Interviewer: How does a binder cover a patch of oily and aromatic side chains while satisfying the charges around its edge? That is the problem posed by this HNH nuclease domain-containing protein.

The target sequence is MTRGVKTRAGGTWTEARYWSFIRSALRRSWSKYPVRFQVLQDARRVYTGIDKRTKWEYECADCKGWFKTKEVEVDHIESAGSLKKYEDLAGFCERLFCEKDNLRVLCKPCHKLRTQKEREDARAR

The starting minibinder is MTERELRRYRRAFEDADDDEDMFLAFVIMLTRLVRENPSLRDKARKLFERFVEILSSGGEGSSEEAAEAFDALMELLEEVVRREKEQ

Designer: Its second and third helices lie against the patch. All structures and binding effects here are model predictions, so experiments could disagree.

Interviewer: Every swap is in the binder and made on the baseline, the best design so far. Leu24 touches target Ser29 and Phe97, and Ser56 touches target Trp13 and Phe21. Suppose we introduce L24I+S56I. What happens to binding?

Designer: It likely improves greatly, and this mutant becomes the baseline. Ile24 rests on target Leu26 and Ser29, while Ile56 adds target Ala9 and Tyr18 to serine's partners. A larger, nonpolar side chain plausibly suits that aromatic cluster, though neither swap is tested alone.

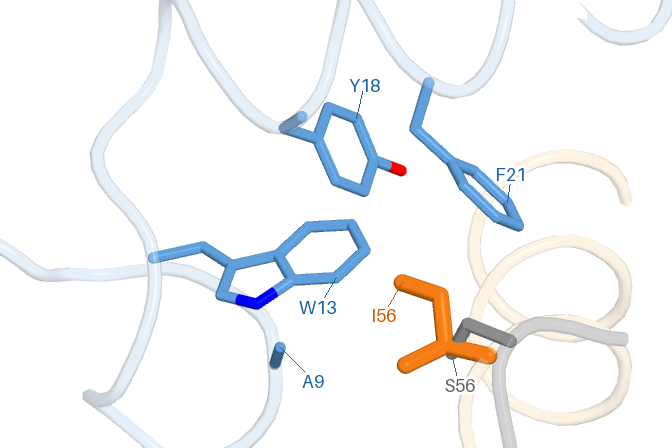
S56I beside target Ala9, Trp13, Tyr18 and Phe21, with the old side chain gray, the new one orange and target residues blue. Dashes in these pictures mark polar contacts in a single prediction; the text follows the consensus of the predictions, so the two can differ.

Interviewer: Arg45 makes a backbone hydrogen bond with target Tyr86 and a salt bridge with target Glu87. Phe48 nestles among target Trp19, Ile22, Tyr86 and Leu89. Does R45P+F48W give a stronger partner?

Designer: No, a far weaker one is predicted, with no reliable binding arrangement. Proline may disrupt the helix, and tryptophan may crowd the pocket.

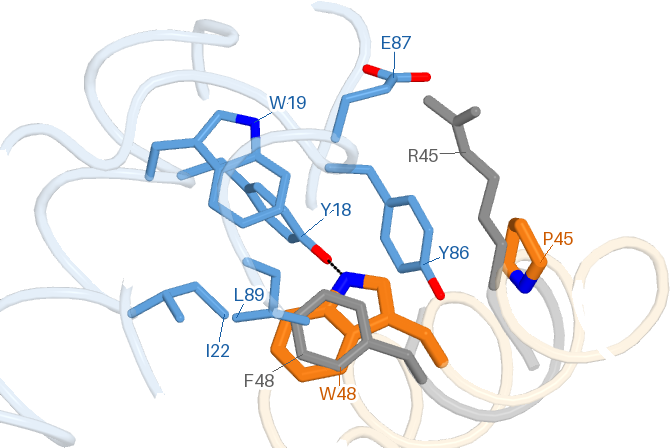
F48W and R45P near target Trp19, Ile22, Tyr86 and Glu87.

Interviewer: Ile24 meets target Leu26 and Ser29, and Leu55 meets target Phe21. Would I24V+L55M outcompete the baseline?

Designer: Plausibly not; they look evenly matched, so the baseline stays. Val24 trades target Leu26 for Phe97, and Met55 still covers target Phe21. Similar greasy side chains seem to do similar work.

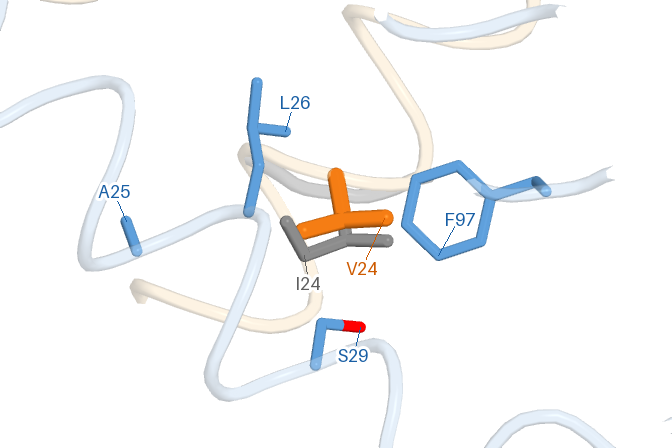
I24V near target Leu26, Ser29 and Phe97.

Interviewer: Asp21 and Glu49 pair with target Lys32 and Arg8, Leu30 grazes target Tyr86 and Leu89, and Phe48 fills its pocket. What would D21R+L30R+F48G+E49M do?

Designer: Binding would probably weaken sharply, and its geometry is uncertain. Glycine would empty the pocket, both acidic partners disappear, and arginines approach a lysine and an oily surface. Any of these could hurt.

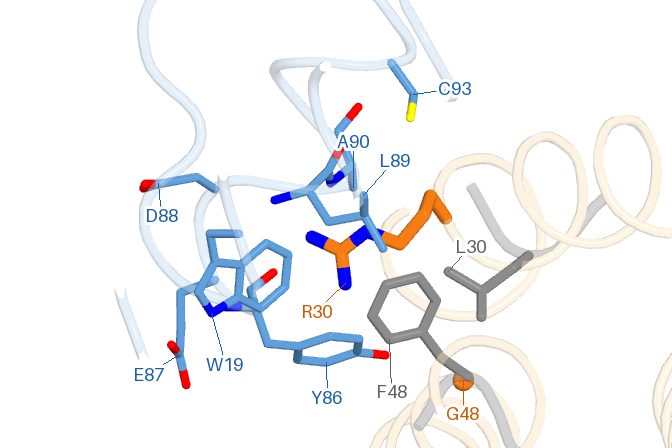
F48G and L30R, overlaid on the earlier design's pose, near target Trp19, Tyr86 and Leu89.

Interviewer: Val27 touches target Leu26 and Cys93, Arg41 lies against target Tyr86 with a backbone hydrogen bond, and Glu53 bonds to target Ala9's backbone. With Asp21's salt bridge also in play, is D21L+V27L+R41F+E53P a stronger partner?

Designer: No, it is modelled as much weaker, without a trustworthy placement. A helical proline and lost polar links are both suspects.

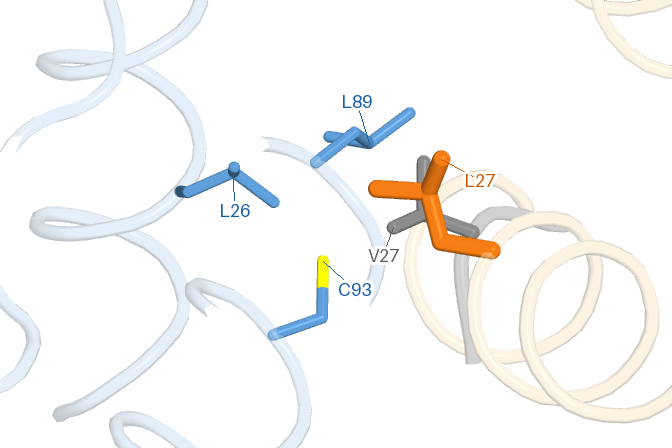
V27L near target Leu26, Leu89 and Cys93.

Interviewer: Glu49 pairs with target Arg8, and Leu55 covers target Phe21. Would E49D+L55V beat the baseline?

Designer: No, plausibly it loses badly. Yet Asp49 keeps the salt bridge and adds a hydrogen bond to target Tyr18, and Val55 still reaches target Phe21. Binder Glu20 and Arg41 lose some packing, but the contacts hardly explain such a drop.

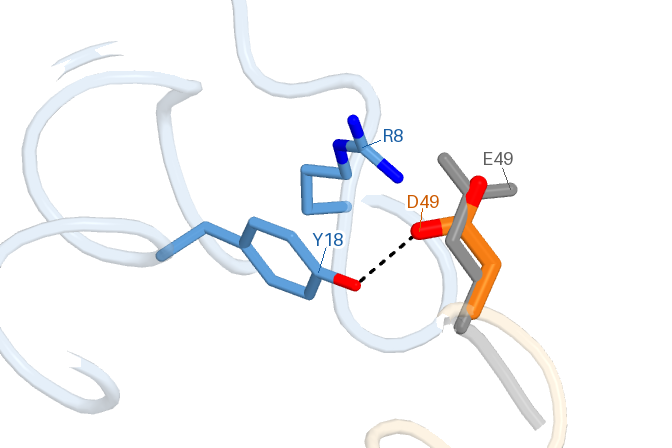
E49D with target Arg8 and Tyr18.

Interviewer: Glu20 touches target Ala25 and pairs with target Arg28. Arg41 holds target Tyr86, which Ala44 brushes, and Ile56 sits in the aromatic cluster. Suppose we make E20I+R41K+A44M+I56V?

Designer: Binding probably falls steeply, and no convincing complex emerges. Losing a salt bridge, crowding target Tyr86 or trimming binder Ile56 could each contribute.

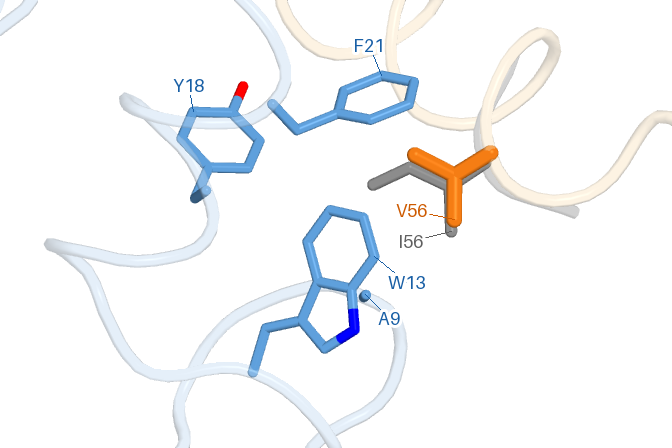
I56V near target Ala9, Trp13, Tyr18 and Phe21.

Interviewer: Glu20 and Arg45 pair with target Arg28 and Glu87, while Ile24 and Leu55 lean on target Leu26 and Phe21. Does E20Q+I24W+R45E+L55Y make a stronger partner?

Designer: No, an equivalent one is predicted, and it isn't kept. Gln20 hydrogen-bonds to target Ala25, Arg28 and Ser29, Trp24 reaches target Phe97, and Tyr55 retains target Phe21. Glu45 still holds target Tyr86 but faces a like charge in target Glu87. Gains may offset that repulsion.

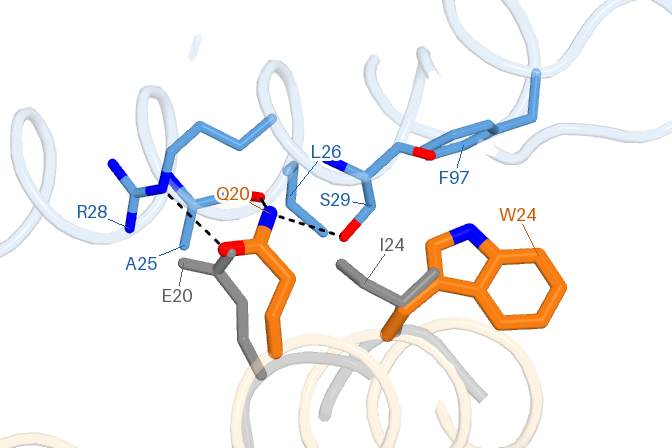
E20Q and I24W near target Ala25, Arg28, Ser29 and Phe97.

Interviewer: Thr2 has no lasting target contact, and Thr31 touches target Ala90 and Cys93. Ile24 and Arg41 still meet target Leu26 and Tyr86. Would T2S+I24A+T31I+R41E outcompete the baseline?

Designer: Plausibly not; they look level, so nothing carries forward. Ile31 adds target Leu89, Ala24 touches only target Phe97, and Glu41 stays against target Tyr86 without the hydrogen bond. Ser2 remains uninvolved. Positions 24 and 41 appear fairly tolerant.

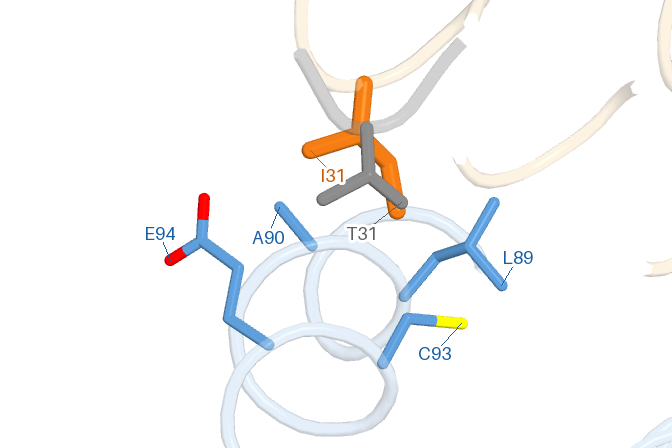
T31I near target Leu89, Ala90 and Cys93.

Interviewer: Glu20 pairs with target Arg28, and Val34 skims target Tyr86 and Ala90. What happens with E20S+V34E?

Designer: Probably little change at all, and the baseline stands. Ser20 hydrogen-bonds to target Ser29, and Glu34 to target Tyr86. These bonds may merely replace the lost salt bridge and binder Arg41's lost hydrogen bond.

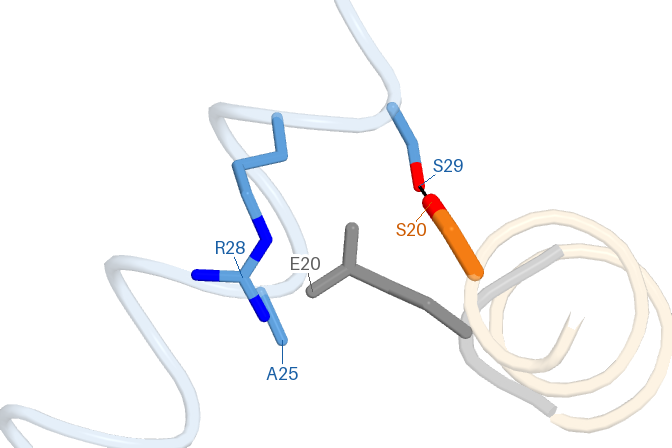
E20S near target Ala25, Arg28 and Ser29.

Interviewer: Phe23 lies on target Ile22 and Ala25, and Thr31 on target Ala90 and Cys93. Glu20 and Glu49 pair with target Arg28 and Arg8. Is E20S+F23L+T31I+E49D a stronger partner?

Designer: Yes, a stronger one is predicted, and it becomes the baseline. Ser20 hydrogen-bonds to target Ala25, Arg28 and Ser29, and Leu23 meets target Ile22 and Leu26. Ile31 keeps threonine's partners, while Asp49 holds target Arg8 and Tyr18. Short polar groups and aliphatic packing may fit well together, but no swap earns individual credit. Asp49's presence does cast suspicion on Val55 for that earlier drop.

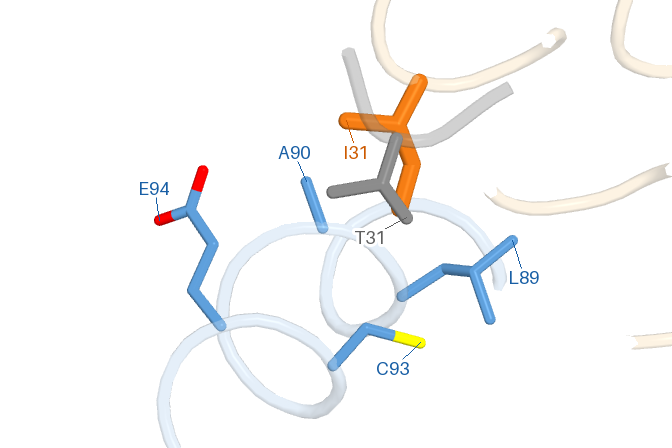
T31I beside target Leu89, Ala90, Cys93 and Glu94.

Interviewer: Ser20 now has that hydrogen-bond network, Arg35 pairs with target Glu94, Phe48 occupies its pocket, and Glu53 bonds to target Ala9. Would S20Y+R35K+F48V+E53Q win out?

Designer: No, plausibly it loses heavily, with no dependable fit. Valine may underfill the pocket, and tyrosine may be too big for serine's place.

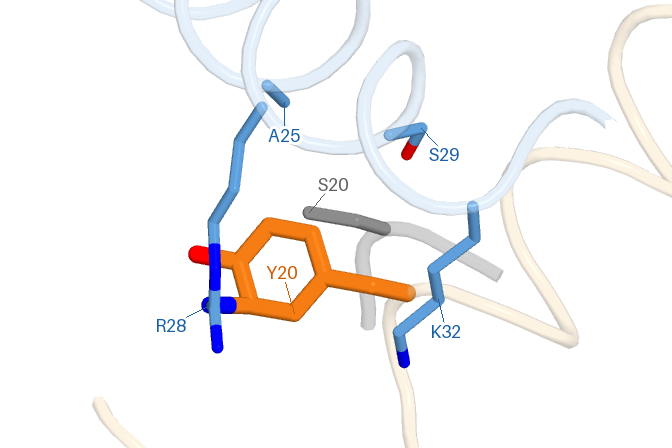
S20Y near target Ala25, Arg28, Ser29 and Lys32.

Interviewer: Val52 touches target Tyr18, Phe21 and Ile22, and Ile56 touches target Trp13, Tyr18 and Phe21. Ser20 and Arg45 bond to target Arg28 and Glu87. Suppose we introduce S20L+R45W+V52Y+I56V?

Designer: Binding would probably weaken greatly; the model cannot place this mutant with confidence. Leucine's side chain cannot hydrogen-bond, and tyrosine may overfill the space at 52.

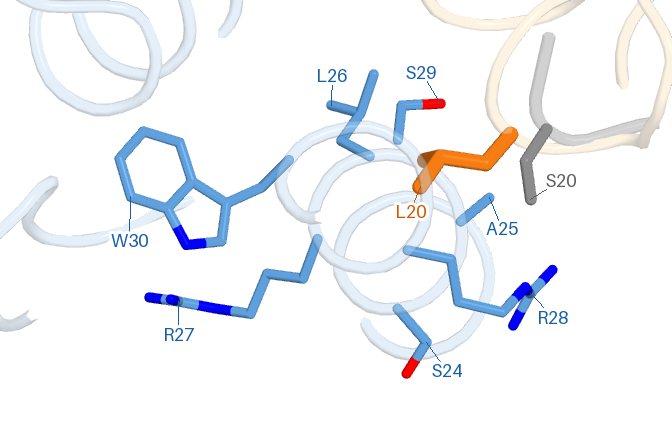
S20L, overlaid on the earlier design's pose, near target Ala25, Arg28 and Ser29.

Interviewer: Ile31 covers target Ala90 and Cys93, while Arg41, Phe48 and, faintly, Ala44 meet target Tyr86. Does I31V+R41G+A44P+F48Q give a stronger partner?

Designer: No, a far weaker one is expected, with its position unresolved. Glycine and proline may loosen the helix, and glutamine brings polarity to an oily pocket.

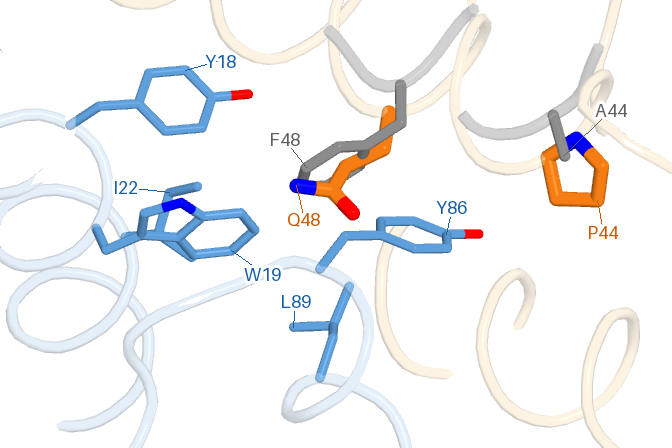
F48Q and A44P near target Trp19, Ile22, Tyr86 and Leu89.

Interviewer: Ala44 only brushes target Tyr86, whereas Phe48 is surrounded by target side chains. Would A44F+F48Y outcompete the baseline?

Designer: No, plausibly it loses by a wide margin, again without a credible complex. The pocket may resist burying a hydroxyl, or the ring at 44 may lack room.

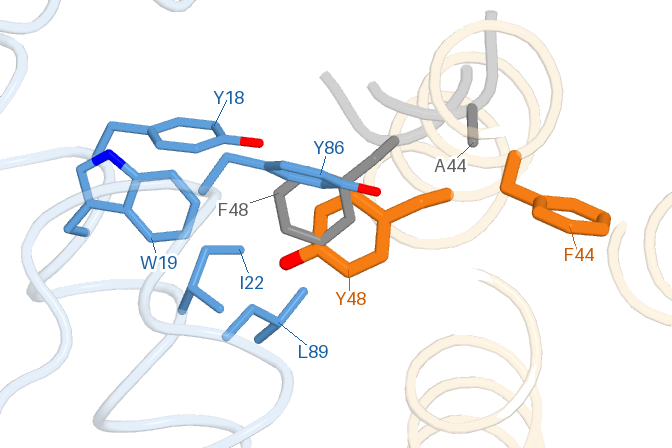
F48Y and A44F near target Trp19, Ile22, Tyr86 and Leu89.

Interviewer: Asp21, Arg45 and Glu53 bond to target Lys32, Glu87 and Ala9, and Ile56 contacts the aromatic cluster. What would D21N+R45I+E53Q+I56V do?

Designer: It would probably weaken binding. Asn21 hydrogen-bonds to target Ser29 instead, Ile45 keeps only packing on target Tyr86, Gln53 just grazes target Gly10, and Val56 loses target Tyr18. Several small losses may add up.

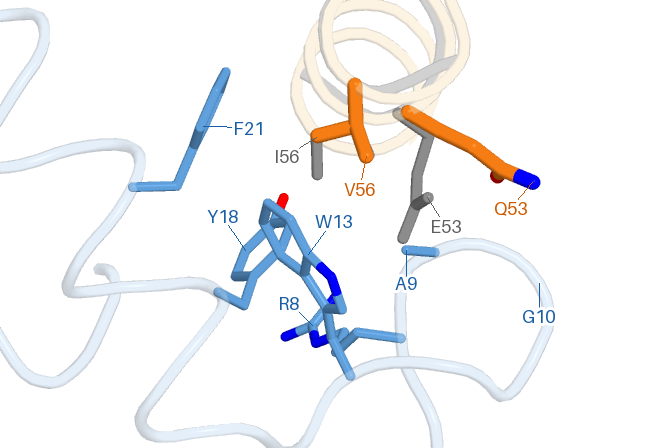
I56V and E53Q near target Ala9, Gly10, Trp13, Tyr18 and Phe21.

Interviewer: Val52 rests on target Tyr18, Phe21 and Ile22, and Glu53 bonds to target Ala9's backbone. Is V52I+E53N a stronger partner?

Designer: No, an equivalent one is predicted, so the baseline holds. Ile52 keeps the same partners, while Asn53 loses the hydrogen bond, which therefore looks dispensable here.

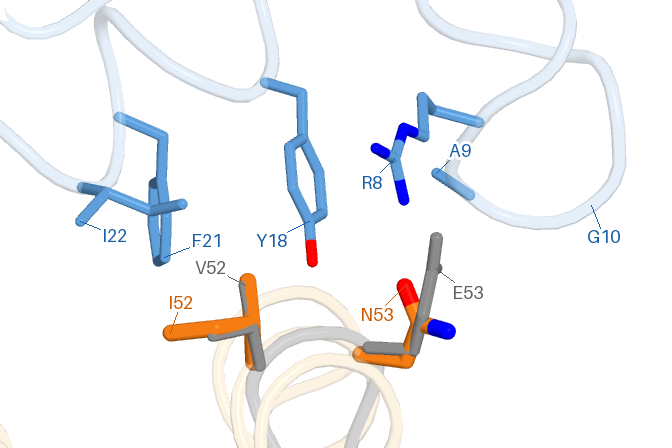
V52I and E53N near target Ala9, Tyr18, Phe21 and Ile22.

Interviewer: Which design is best overall?

Designer: The one carrying E20S+F23L+L24I+T31I+E49D+S56I, predicted to bind far better than the start, with a confidently modelled interface.

Its sequence is MTERELRRYRRAFEDADDDSDMLIAFVIMLIRLVRENPSLRDKARKLFDRFVEILISGGEGSSEEAAEAFDALMELLEEVVRREKEQ

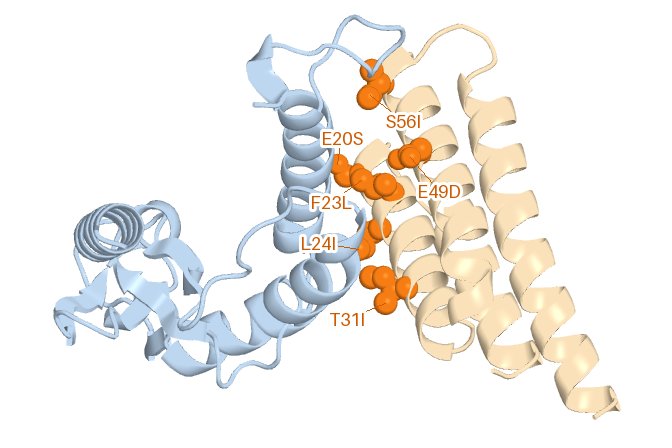
The final complex, with the target pale blue, the binder pale orange and side chains that differ from the start as orange spheres.

Interviewer: What does this target want from a binder?

Designer: The predictions favor a fitted hydrophobic center. Keep binder Phe48 among target Trp19, Ile22, Tyr86 and Leu89; every mutant replacing it fares far worse, though always alongside other swaps. The target's aromatic cluster appears to suit valine or isoleucine at binder position 52, isoleucine at 56, and leucine or something similarly long at 55. Binder Leu23, Val27 and Ile31 extend the nonpolar surface, while position 24 accepts many sizes.

At the rim, they favor a compact polar residue at binder position 20, acids facing target Arg8 and Lys32, and arginines facing target Glu87 and Glu94, though not every salt bridge is essential. The things to avoid, judging from combined swaps, are proline or glycine in the third helix, bulk at 44, valine at 55 or 56, and greasy side chains at 20.